# Side-chain swaps in a minibinder against an Hsp90 ATPase activator homologue

The target was an Activator of Hsp90 ATPase homologue 1/2-like C-terminal domain-containing protein from Stappiaceae.

Target sequence: MTVQQSEREFLKSDPGQEPVIVEGLFRANPARVFRAFTEPNEVQSWFVPKSGGLVSVDIDLKVGGKWCFVIEKTQEKQIHFEGEYLAIDAPNRLEFSWRHVQEFADGTREATDTSQVAITFTEAGKATEVKLRHEAIKSEDARRGVGGGWNGCFRRLDEIVST

Starting binder: MRSFEEVVEEFLEEFERLVEEYPEDGFEEIVERIREYFEERGLSSRDVERVLFRLFPGFQWDDDLDEELRRYRRRR

Predicted structure:
């Protein structure tokens, strides 16, 4: 008997709502799930929901350390997310700033205002409850897109960490 | 002289028109039609991408874009 997999709703806030809230229960312990968020090879396997995967992942995992996920790179432009770690309490908590950036070949650069992501990893039996809060996104349309992006990413995260 | 804000307004108007005219098209198909629209009118690809970033920030990684477009259509 196969359970029909419909859309899995990790997105808990209403579309466009401030803050964006994404939550999931993953069948792995907190250390395993935390590694999925913090090891570059792991992040590369789940973060991009579309075909092609991430172009590159850079992580300096320390408070004040920078991270950068390049999601697209062509001759004309590069698209990436970037930020700085604000708090790290492995394996239970991770906080970082967030910007979405578009760069063109001529050096012109556009970026969103800086927002913040806070993630908790709570043991729940043999599983981990992950709660993600993405705050300070100023545009309602941006919050809709970010919510959809995290939801798709959590779907793929479930595939790689849950047994 | 045409300002960037005027291009943003024209982009949004054309987006709304195409969404209505092609109810079966997903987001990427609509965006490609808009790219063609502006290319025919001499706008640079860079300026079109700048407008896309202004109007749809965060959607560059969202795999639910067609669901967002369906919600947009329902609001009309």
């Amino acid at each position: 008997m196969t359970v029909q997999q419909s859309e899995r709703e990790f997105l808990k806030s209403d579309p466009g709502q401030e803050p964006v809230i994404v939550e999931g229960l993953f069948r792995a312990n907190p250390a395993r799930v935390f590694r999925a968020f913090t090891e570059p090879n792991e992040v590369q396997s789940w973060f991009v929901p579309k075909s092609g995967g991430l172009v590159s992942v850079d992580i300096d995992l320390k408070v004040g350390g920078k991270w950068c996920f390049v999601i697209e790179k062509t001759q004309e432009k590069q698209i990436h997310f970037e930020g700085e770690y604000l708090a790290i309490d492995a394996p239970n908590r991770l906080e970082f700033s967030w910007r979405h950036v578009q760069e063109f070949a001529d050096g012109t650069r556009e970026a969103t205002d800086t927002s913040q992501v806070a993630i908790t990893f709570t043991e729940a039996g043999k599983a981990t409850e992950v709660k993600l809060r993405h705050e300070a996104i100023k545009s309602e349309d941006a919050r809709r897109g970010v919510g959809g992006g995290w939801n798709g990413c959590f779907r793929r995260l479930d595939e790689i960490v849950s047994t | 002289m045409r300002s960037f804000e005027e291009v943003v307004e024209e982009f949004l108007e054309e987006f709304e028109r195409l969404v209505e005219e092609y109810p079966e098209d997903g987001f990427e198909e609509i965006v490609e039609r808009i790219r063609e629209y502006f290319e025919e009118r001499g706008l640079s690809s860079r300026d079109v991408e700048r407008v896309l970033f202004r109007l749809f920030p965060g959607f560059q990684w969202d795999d639910d874009l067609d669901e967002e477009l369906r919600r947009y259509r329902r609001r009309r």

Every structure and binding effect described here was predicted by computation, and none was measured.

## Round 1: Gly58Trp

Given Gly58Trp, the model expected improved binding. Gly58, in the binder's fourth helix, had only grazed target Gly145, whereas tryptophan lay against Asp141, Ala142 and Gly145. Small residues leave this face of the target helix open, and the broad ring probably helped by covering it. The swap was kept.

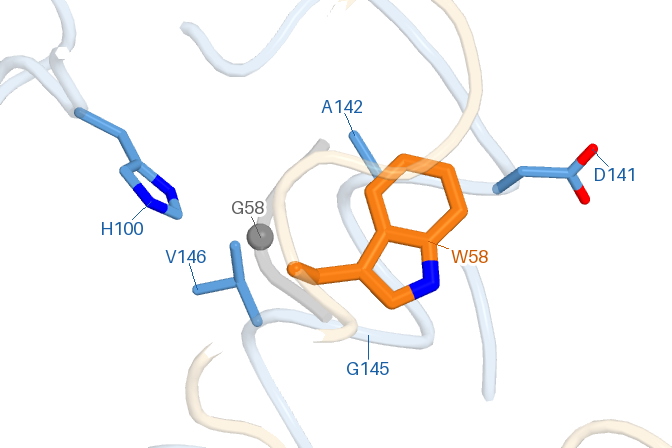
Gly58Trp beside target Asp141, Ala142 and Gly145, with the old residue gray, the new one orange and the target's residues blue. In every panel, a dashed line is a polar contact in that particular model; some don't hold up in repeat predictions, and the text doesn't count them.

## Round 2: Gln60Tyr and Asp63Leu

After Gln60Tyr and Asp63Leu, predicted binding fell below that of the best design so far. Tyr60 still touched target Ile79, but traded glutamine's hydrogen bonds with His100 and Gln102 for one with Lys77. In the binder's following loop, Asp63 had rested on target Pro49, while leucine found no stable partner. Either loss could have mattered, and both swaps were dropped.

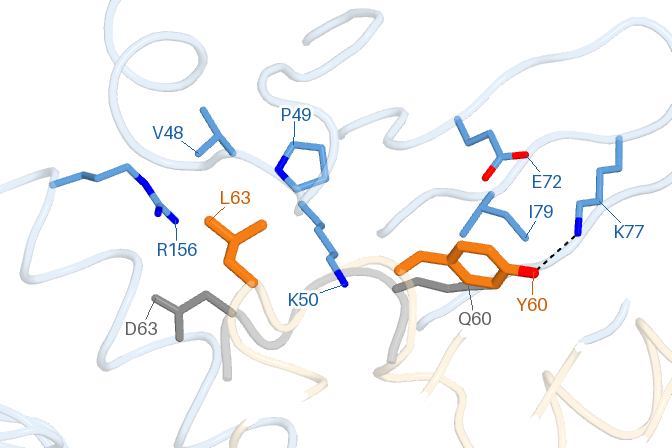
Gln60Tyr and Asp63Leu with target Pro49, Lys77 and Ile79.

## Round 3: Arg46Gln and Glu68Trp

With Arg46Gln and Glu68Trp, the binder's predicted hold was stronger. In the third helix, Gln46 stayed against target Phe104 and hydrogen-bonded to Asp106, replacing arginine's salt bridge to Asp106 and hydrogen bond to Thr108. In the fifth helix, Trp68 touched target Asp141 as well as Arg144, which glutamate had already reached. The extra coverage may have helped, though the swaps' contributions could not be separated. Both were carried forward.

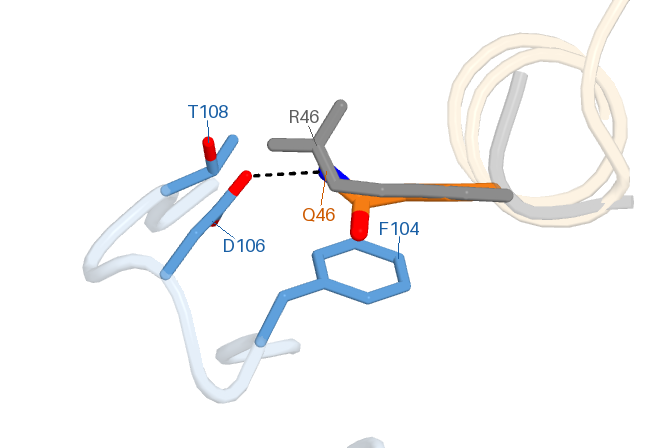
Arg46Gln with target Phe104, Asp106 and Thr108.

## Round 4: Glu49Ile and Arg50Glu

Given Glu49Ile and Arg50Glu, the model expected greatly diminished binding, and it could not place the binder reliably. The original third-helix residues had formed complementary salt bridges, Glu49 with target Lys77 and Arg50 with target Glu110. Isoleucine cannot pair with a charge, and Glu50 would presumably repel Glu110. The pair was discarded.

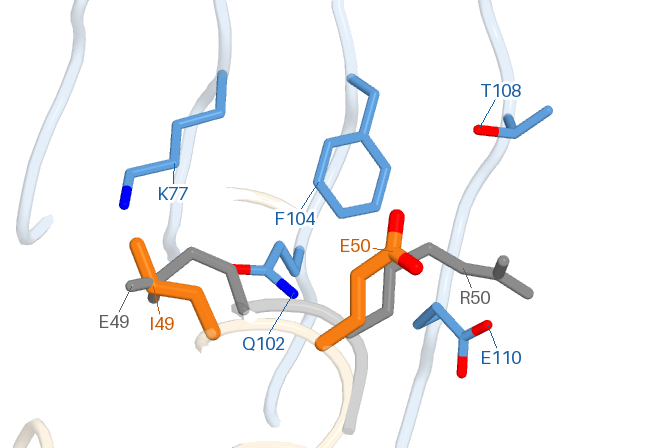
Glu49Ile and Arg50Glu with target Lys77, Phe104 and Glu110.

## Round 5: Glu49Asp, Phe53Trp, Asp62Glu and Tyr72Met

Modelled binding declined after Glu49Asp, Phe53Trp, Asp62Glu and Tyr72Met. Asp49 retained the salt bridge to target Lys77 but lost a backbone hydrogen bond with Gln102. Trp53 met the same target strand residues as phenylalanine, Glu62 lost target Gly148, and Met72 gave up a faint contact with target Asp141. No single cause stood out, and none of the swaps was kept.

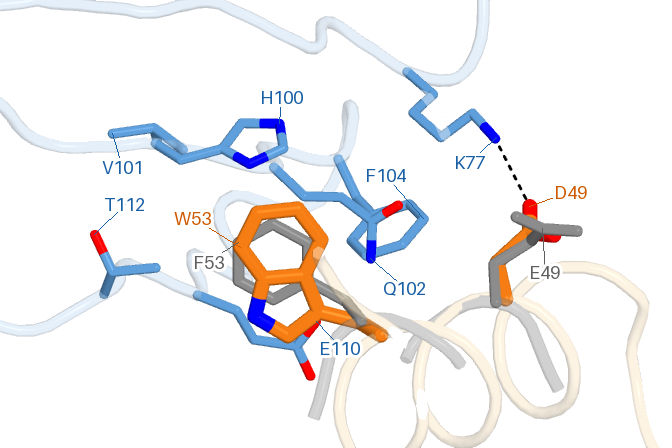
Phe53Trp and Glu49Asp with target Lys77, His100, Gln102 and Glu110.

## Round 6: Gln46Ile, Glu49Asp, Gln60Asn and Trp68Leu

The variant with Gln46Ile, Glu49Asp, Gln60Asn and Trp68Leu had a weaker predicted hold. Ile46 could not hydrogen-bond to target Asp106, the shorter Asn60 bonded to His100 but no longer to Gln102, and Leu68 left Asp141 and Arg144. Asp49 preserved its partners. The losses may have added up, and the set was dropped.

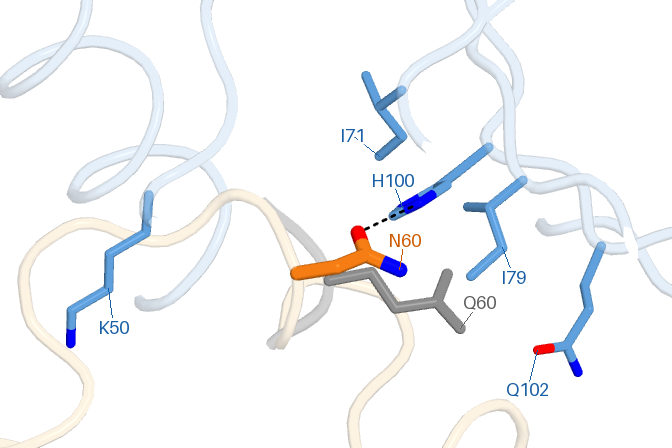
Gln60Asn with target Ile71, Ile79, His100 and Gln102.

## Round 7: Gln46His and Gln60Tyr

The model expected poorer binding from Gln46His with Gln60Tyr. His46 reproduced glutamine's contacts with target Phe104 and Asp106. Tyr60 touched only Ile79, again forfeiting the hydrogen bonds to His100 and Gln102. That made the bulky ring the likelier cause, though it was not tested alone. Neither swap was retained.

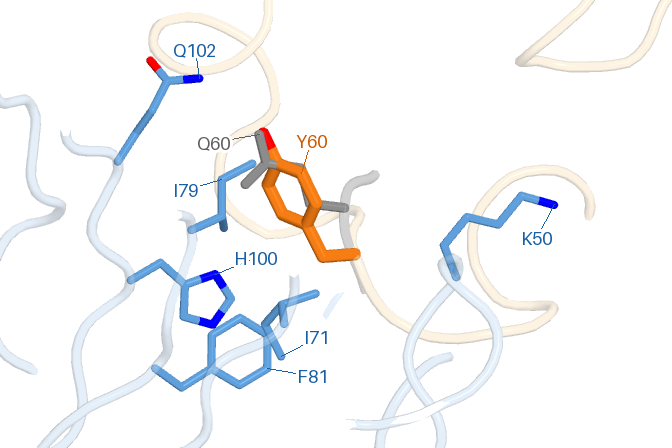
Gln60Tyr with target Ile79, His100 and Gln102.

## Round 8: Glu49Asp

After Glu49Asp alone, predicted binding moved neither clearly up nor down. The shorter acid kept the salt bridge to target Lys77, the backbone hydrogen bond with Gln102 and the contact with Phe104. This suggested that the declines in rounds 5 and 6 came from the accompanying swaps. Glu49 stayed.

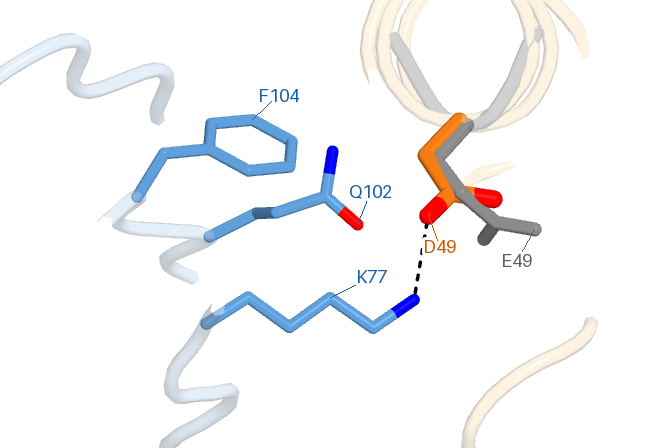
Glu49Asp with target Lys77, Gln102 and Phe104.

## Round 9: Phe53Tyr

In the Phe53Tyr variant, the modelled hold was far weaker. Phenylalanine, in the third helix, had nestled against target His100, Val101, Gln102, Glu110 and Ala111. Tyrosine lost Ala111 but added hydrogen bonds to the backbone of His100 and Glu110. These contacts did not explain so large a decline; perhaps burying a hydroxyl in a snug site cost more than the bonds repaid. Phe53 was retained.

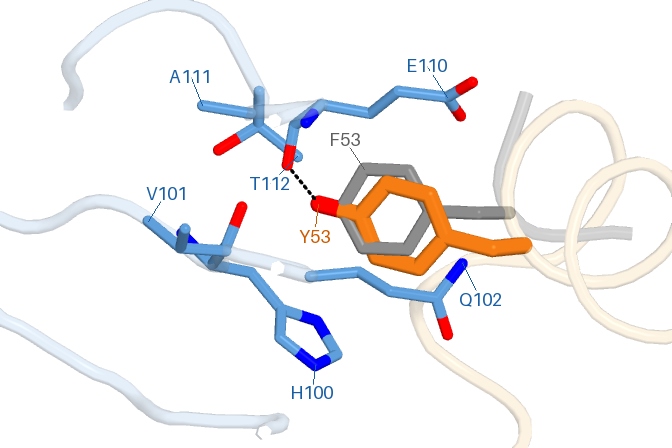
Phe53Tyr with target His100, Glu110 and Ala111.

## Round 10: Glu49His and Asp63Glu

Given Glu49His and Asp63Glu, the model expected diminished binding. His49 still touched target Lys77 but formed no salt bridge. Glu63 kept its charge yet lost aspartate's contact with target Pro49 and salt bridge to Arg155, only brushing Gly148 and Gly149. Either broken charge pair could have contributed, and both swaps were dropped.

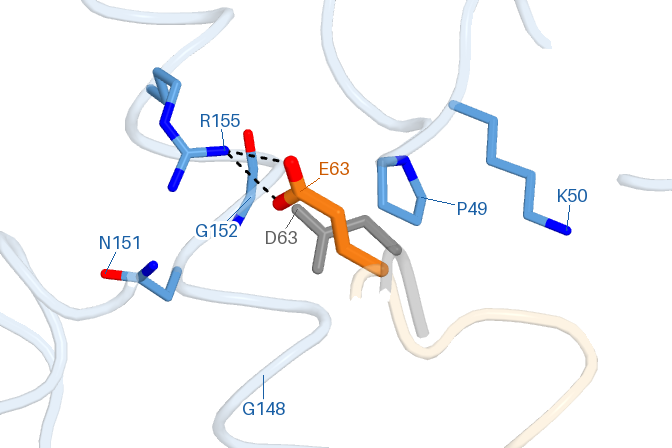
Asp63Glu with target Pro49, Gly148 and Arg155.

## Round 11: Glu49Met and Phe59Asp

Predicted binding moved downward after Glu49Met and Phe59Asp. Met49 lay against target Lys77 and Phe104 without the salt bridge. Asp59 kept a backbone hydrogen bond with target Lys50, but neighbouring binder Gln60 lost its bonds to His100 and Gln102. Removing the ring may have unsettled the fourth helix, or the missing charge at 49 may have sufficed. Neither swap was kept.

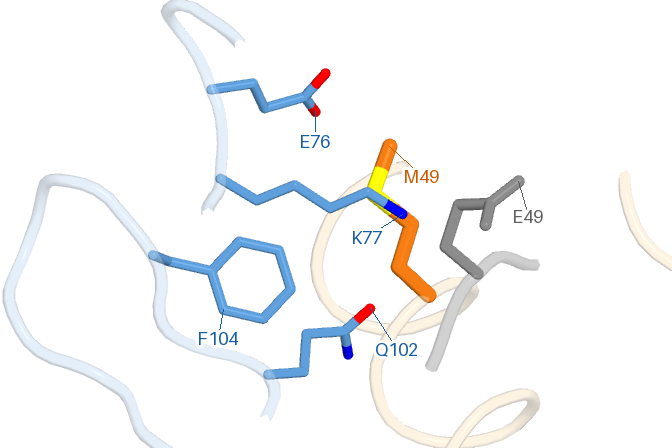
Glu49Met with target Lys77, Gln102 and Phe104.

## Round 12: Arg50Met and Phe53Leu

With Arg50Met and Phe53Leu, the predicted hold was much weaker, and no trustworthy binding arrangement emerged. Methionine could not replace arginine's salt bridge to target Glu110, and leucine offered less surface to the strands around His100 and Ala111. These neighbouring binder positions probably anchored the third helix, so far as a combined change could show. Both swaps were discarded.

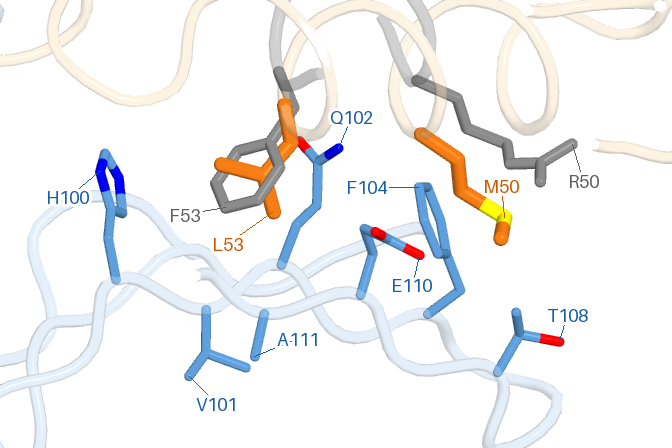
Arg50Met and Phe53Leu with target His100, Phe104, Glu110 and Ala111.

## Round 13: Trp68Asp

Given Trp68Asp, the model expected essentially unaltered binding. Aspartate gave up the ring's contacts with target Asp141 and Arg144 and formed a salt bridge with Arg8. One kind of interaction may have compensated for the other, or this position may have contributed little. Trp68 stayed.

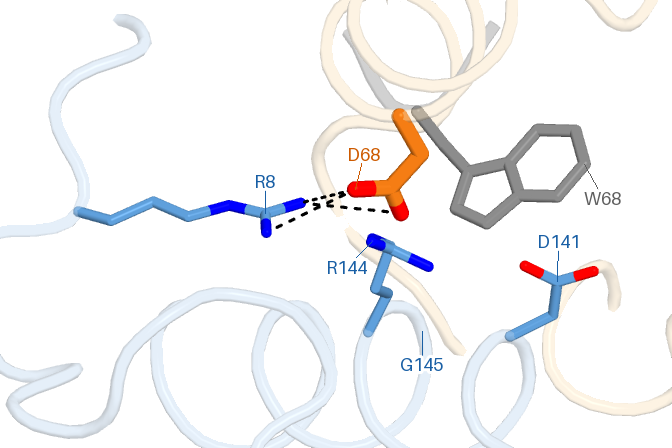
Trp68Asp with target Arg8, Asp141 and Arg144.

## Round 14: Trp61Gln

Modelled binding fell after Trp61Gln. From the fourth helix, tryptophan had filled a largely hydrophobic target pocket lined by Phe47, Pro49, Phe81, Trp98, Val146, Gly149, Trp150 and Cys153. Glutamine reached only Phe81, and binder Gln60 also lost its hydrogen bonds to the target. A smaller, polar side chain probably left the pocket poorly filled. The swap was dropped.

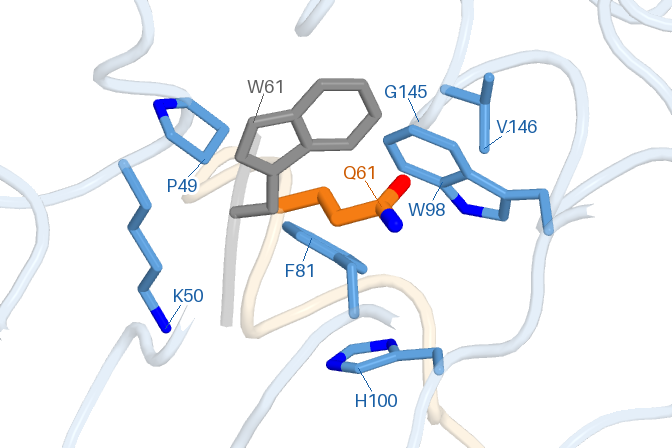
Trp61Gln with target Phe81, Trp98 and Val146.

## Round 15: Trp58Asn and Gln60Thr

In the variant with Trp58Asn and Gln60Thr, the predicted hold was about the same. Asn58 hydrogen-bonded to the backbone of target Ala142 and touched Gly145 and Val146. Thr60 lost the bonds to His100 and Gln102, but rested on Ile71 and Ile79 and made a backbone hydrogen bond with Lys50. The new contacts apparently balanced the old, and the best design so far stood.

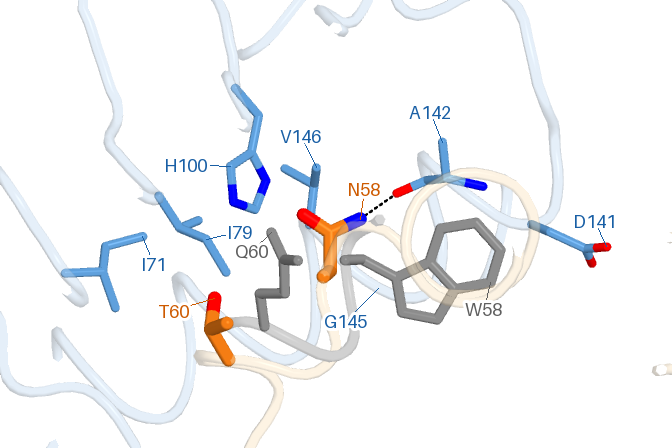
Trp58Asn and Gln60Thr with target Ile71, Ile79, Ala142 and Val146.

## Round 16: Glu36Arg, Phe59Tyr, Trp61Phe and Arg71Glu

The model expected improved binding from Glu36Arg, Phe59Tyr, Trp61Phe and Arg71Glu. Phe61 kept all of tryptophan's pocket contacts except target Pro49. In the fifth helix, Arg71 had only skimmed target Pro15, whereas Glu71 settled against it and formed a salt bridge with Arg144. Neither Arg36 nor Tyr59 made lasting contact with the target. The new charge pair was a plausible source of the gain, but no swap was isolated. All four were carried forward.

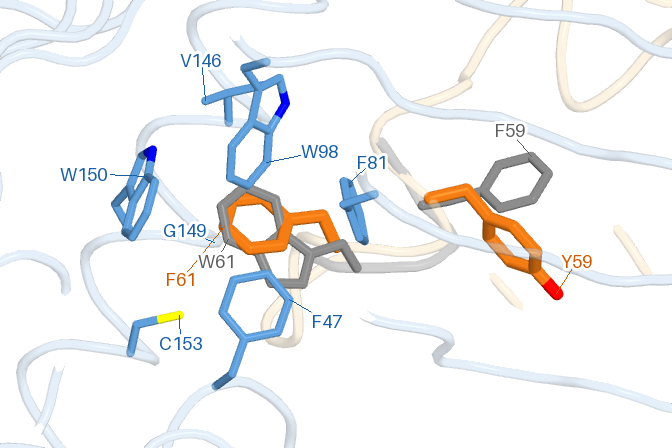
Trp61Phe and Phe59Tyr with target Phe47, Phe81, Trp98 and Trp150.

## Round 17: Gln60Arg and Asp62Val

After Gln60Arg and Asp62Val, predicted binding dropped below that of the best design so far. Arg60 exchanged the hydrogen bonds with target His100 and Gln102 for a salt bridge to Glu72, while bringing its positive charge close to Lys77. Val62 kept target Gly145 but lost Gly148. Either change could have hurt, and neither was kept.

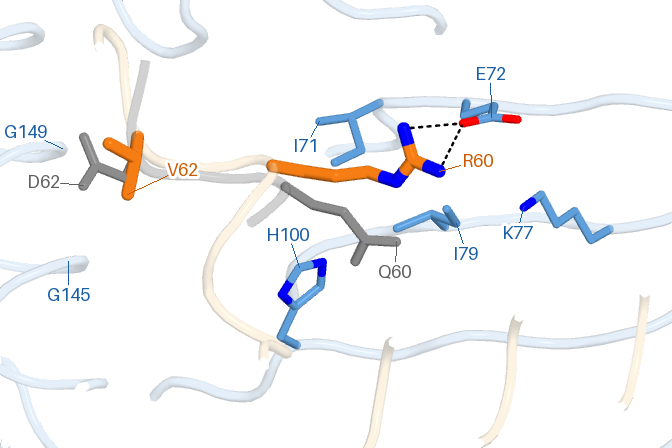
Gln60Arg and Asp62Val with target Glu72, Lys77 and Gly145.

## Round 18: Asp62Val

With Asp62Val alone, the predicted hold was weaker. Valine again lost target Gly148, and binder Glu67 lost its contact with target Arg8. Aspartate's compact, polar shape may have suited the loop lying over this glycine-rich helix. This swap alone could therefore account for a decline in round 17, leaving the effect of Arg60 uncertain. Asp62 stayed.

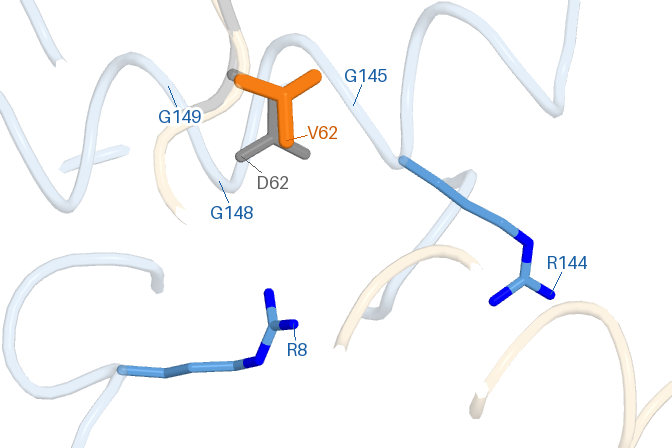
Asp62Val with target Arg8, Gly145 and Gly148.

## The final design

The best design overall came from round 16 and was predicted to bind far better than the start, with a confidently modelled interface. It carried Glu36Arg, Arg46Gln, Gly58Trp, Phe59Tyr, Trp61Phe, Glu68Trp and Arg71Glu.

Final binder: MRSFEEVVEEFLEEFERLVEEYPEDGFEEIVERIRRYFEERGLSSQDVERVLFRLFPWYQFDDDLDEWLREYRRRR

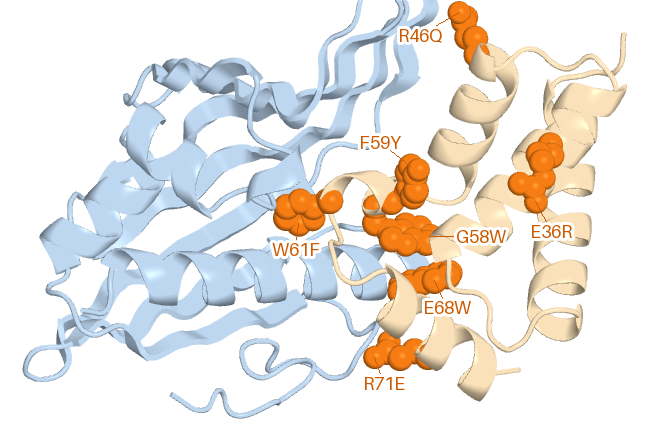
The final complex, with the target pale blue, the binder pale orange and the side chains that differ from the start as orange spheres.

## What the target wanted from a binder

The predictions favored aromatic anchors at two binder positions: phenylalanine at 53 against the target's strands, and phenylalanine or tryptophan at 61 in the hydrophobic pocket. They disfavored tyrosine at 53 and glutamine at 61. At 58, tryptophan covered the target helix and outperformed glycine, although asparagine served when paired with Thr60.

Around these anchors, the better-predicted designs matched the target's charges: an acid at binder position 49 for Lys77, Arg50 for Glu110, Asp63 for Arg155 and Arg156, and Glu71 for Arg144. This evidence came mostly from combined swaps. They also kept a compact Asp62 over the target's glycines, Gln46 bonded to target Asp106, and Gln60 bonded to target His100 and Gln102. Position 68 accepted tryptophan or aspartate.

The changes to avoid, on these predictions, were removing the charges at 49 and 50, lengthening or replacing the loop aspartates at 62 and 63, and, less certainly, placing a bulky residue at 60.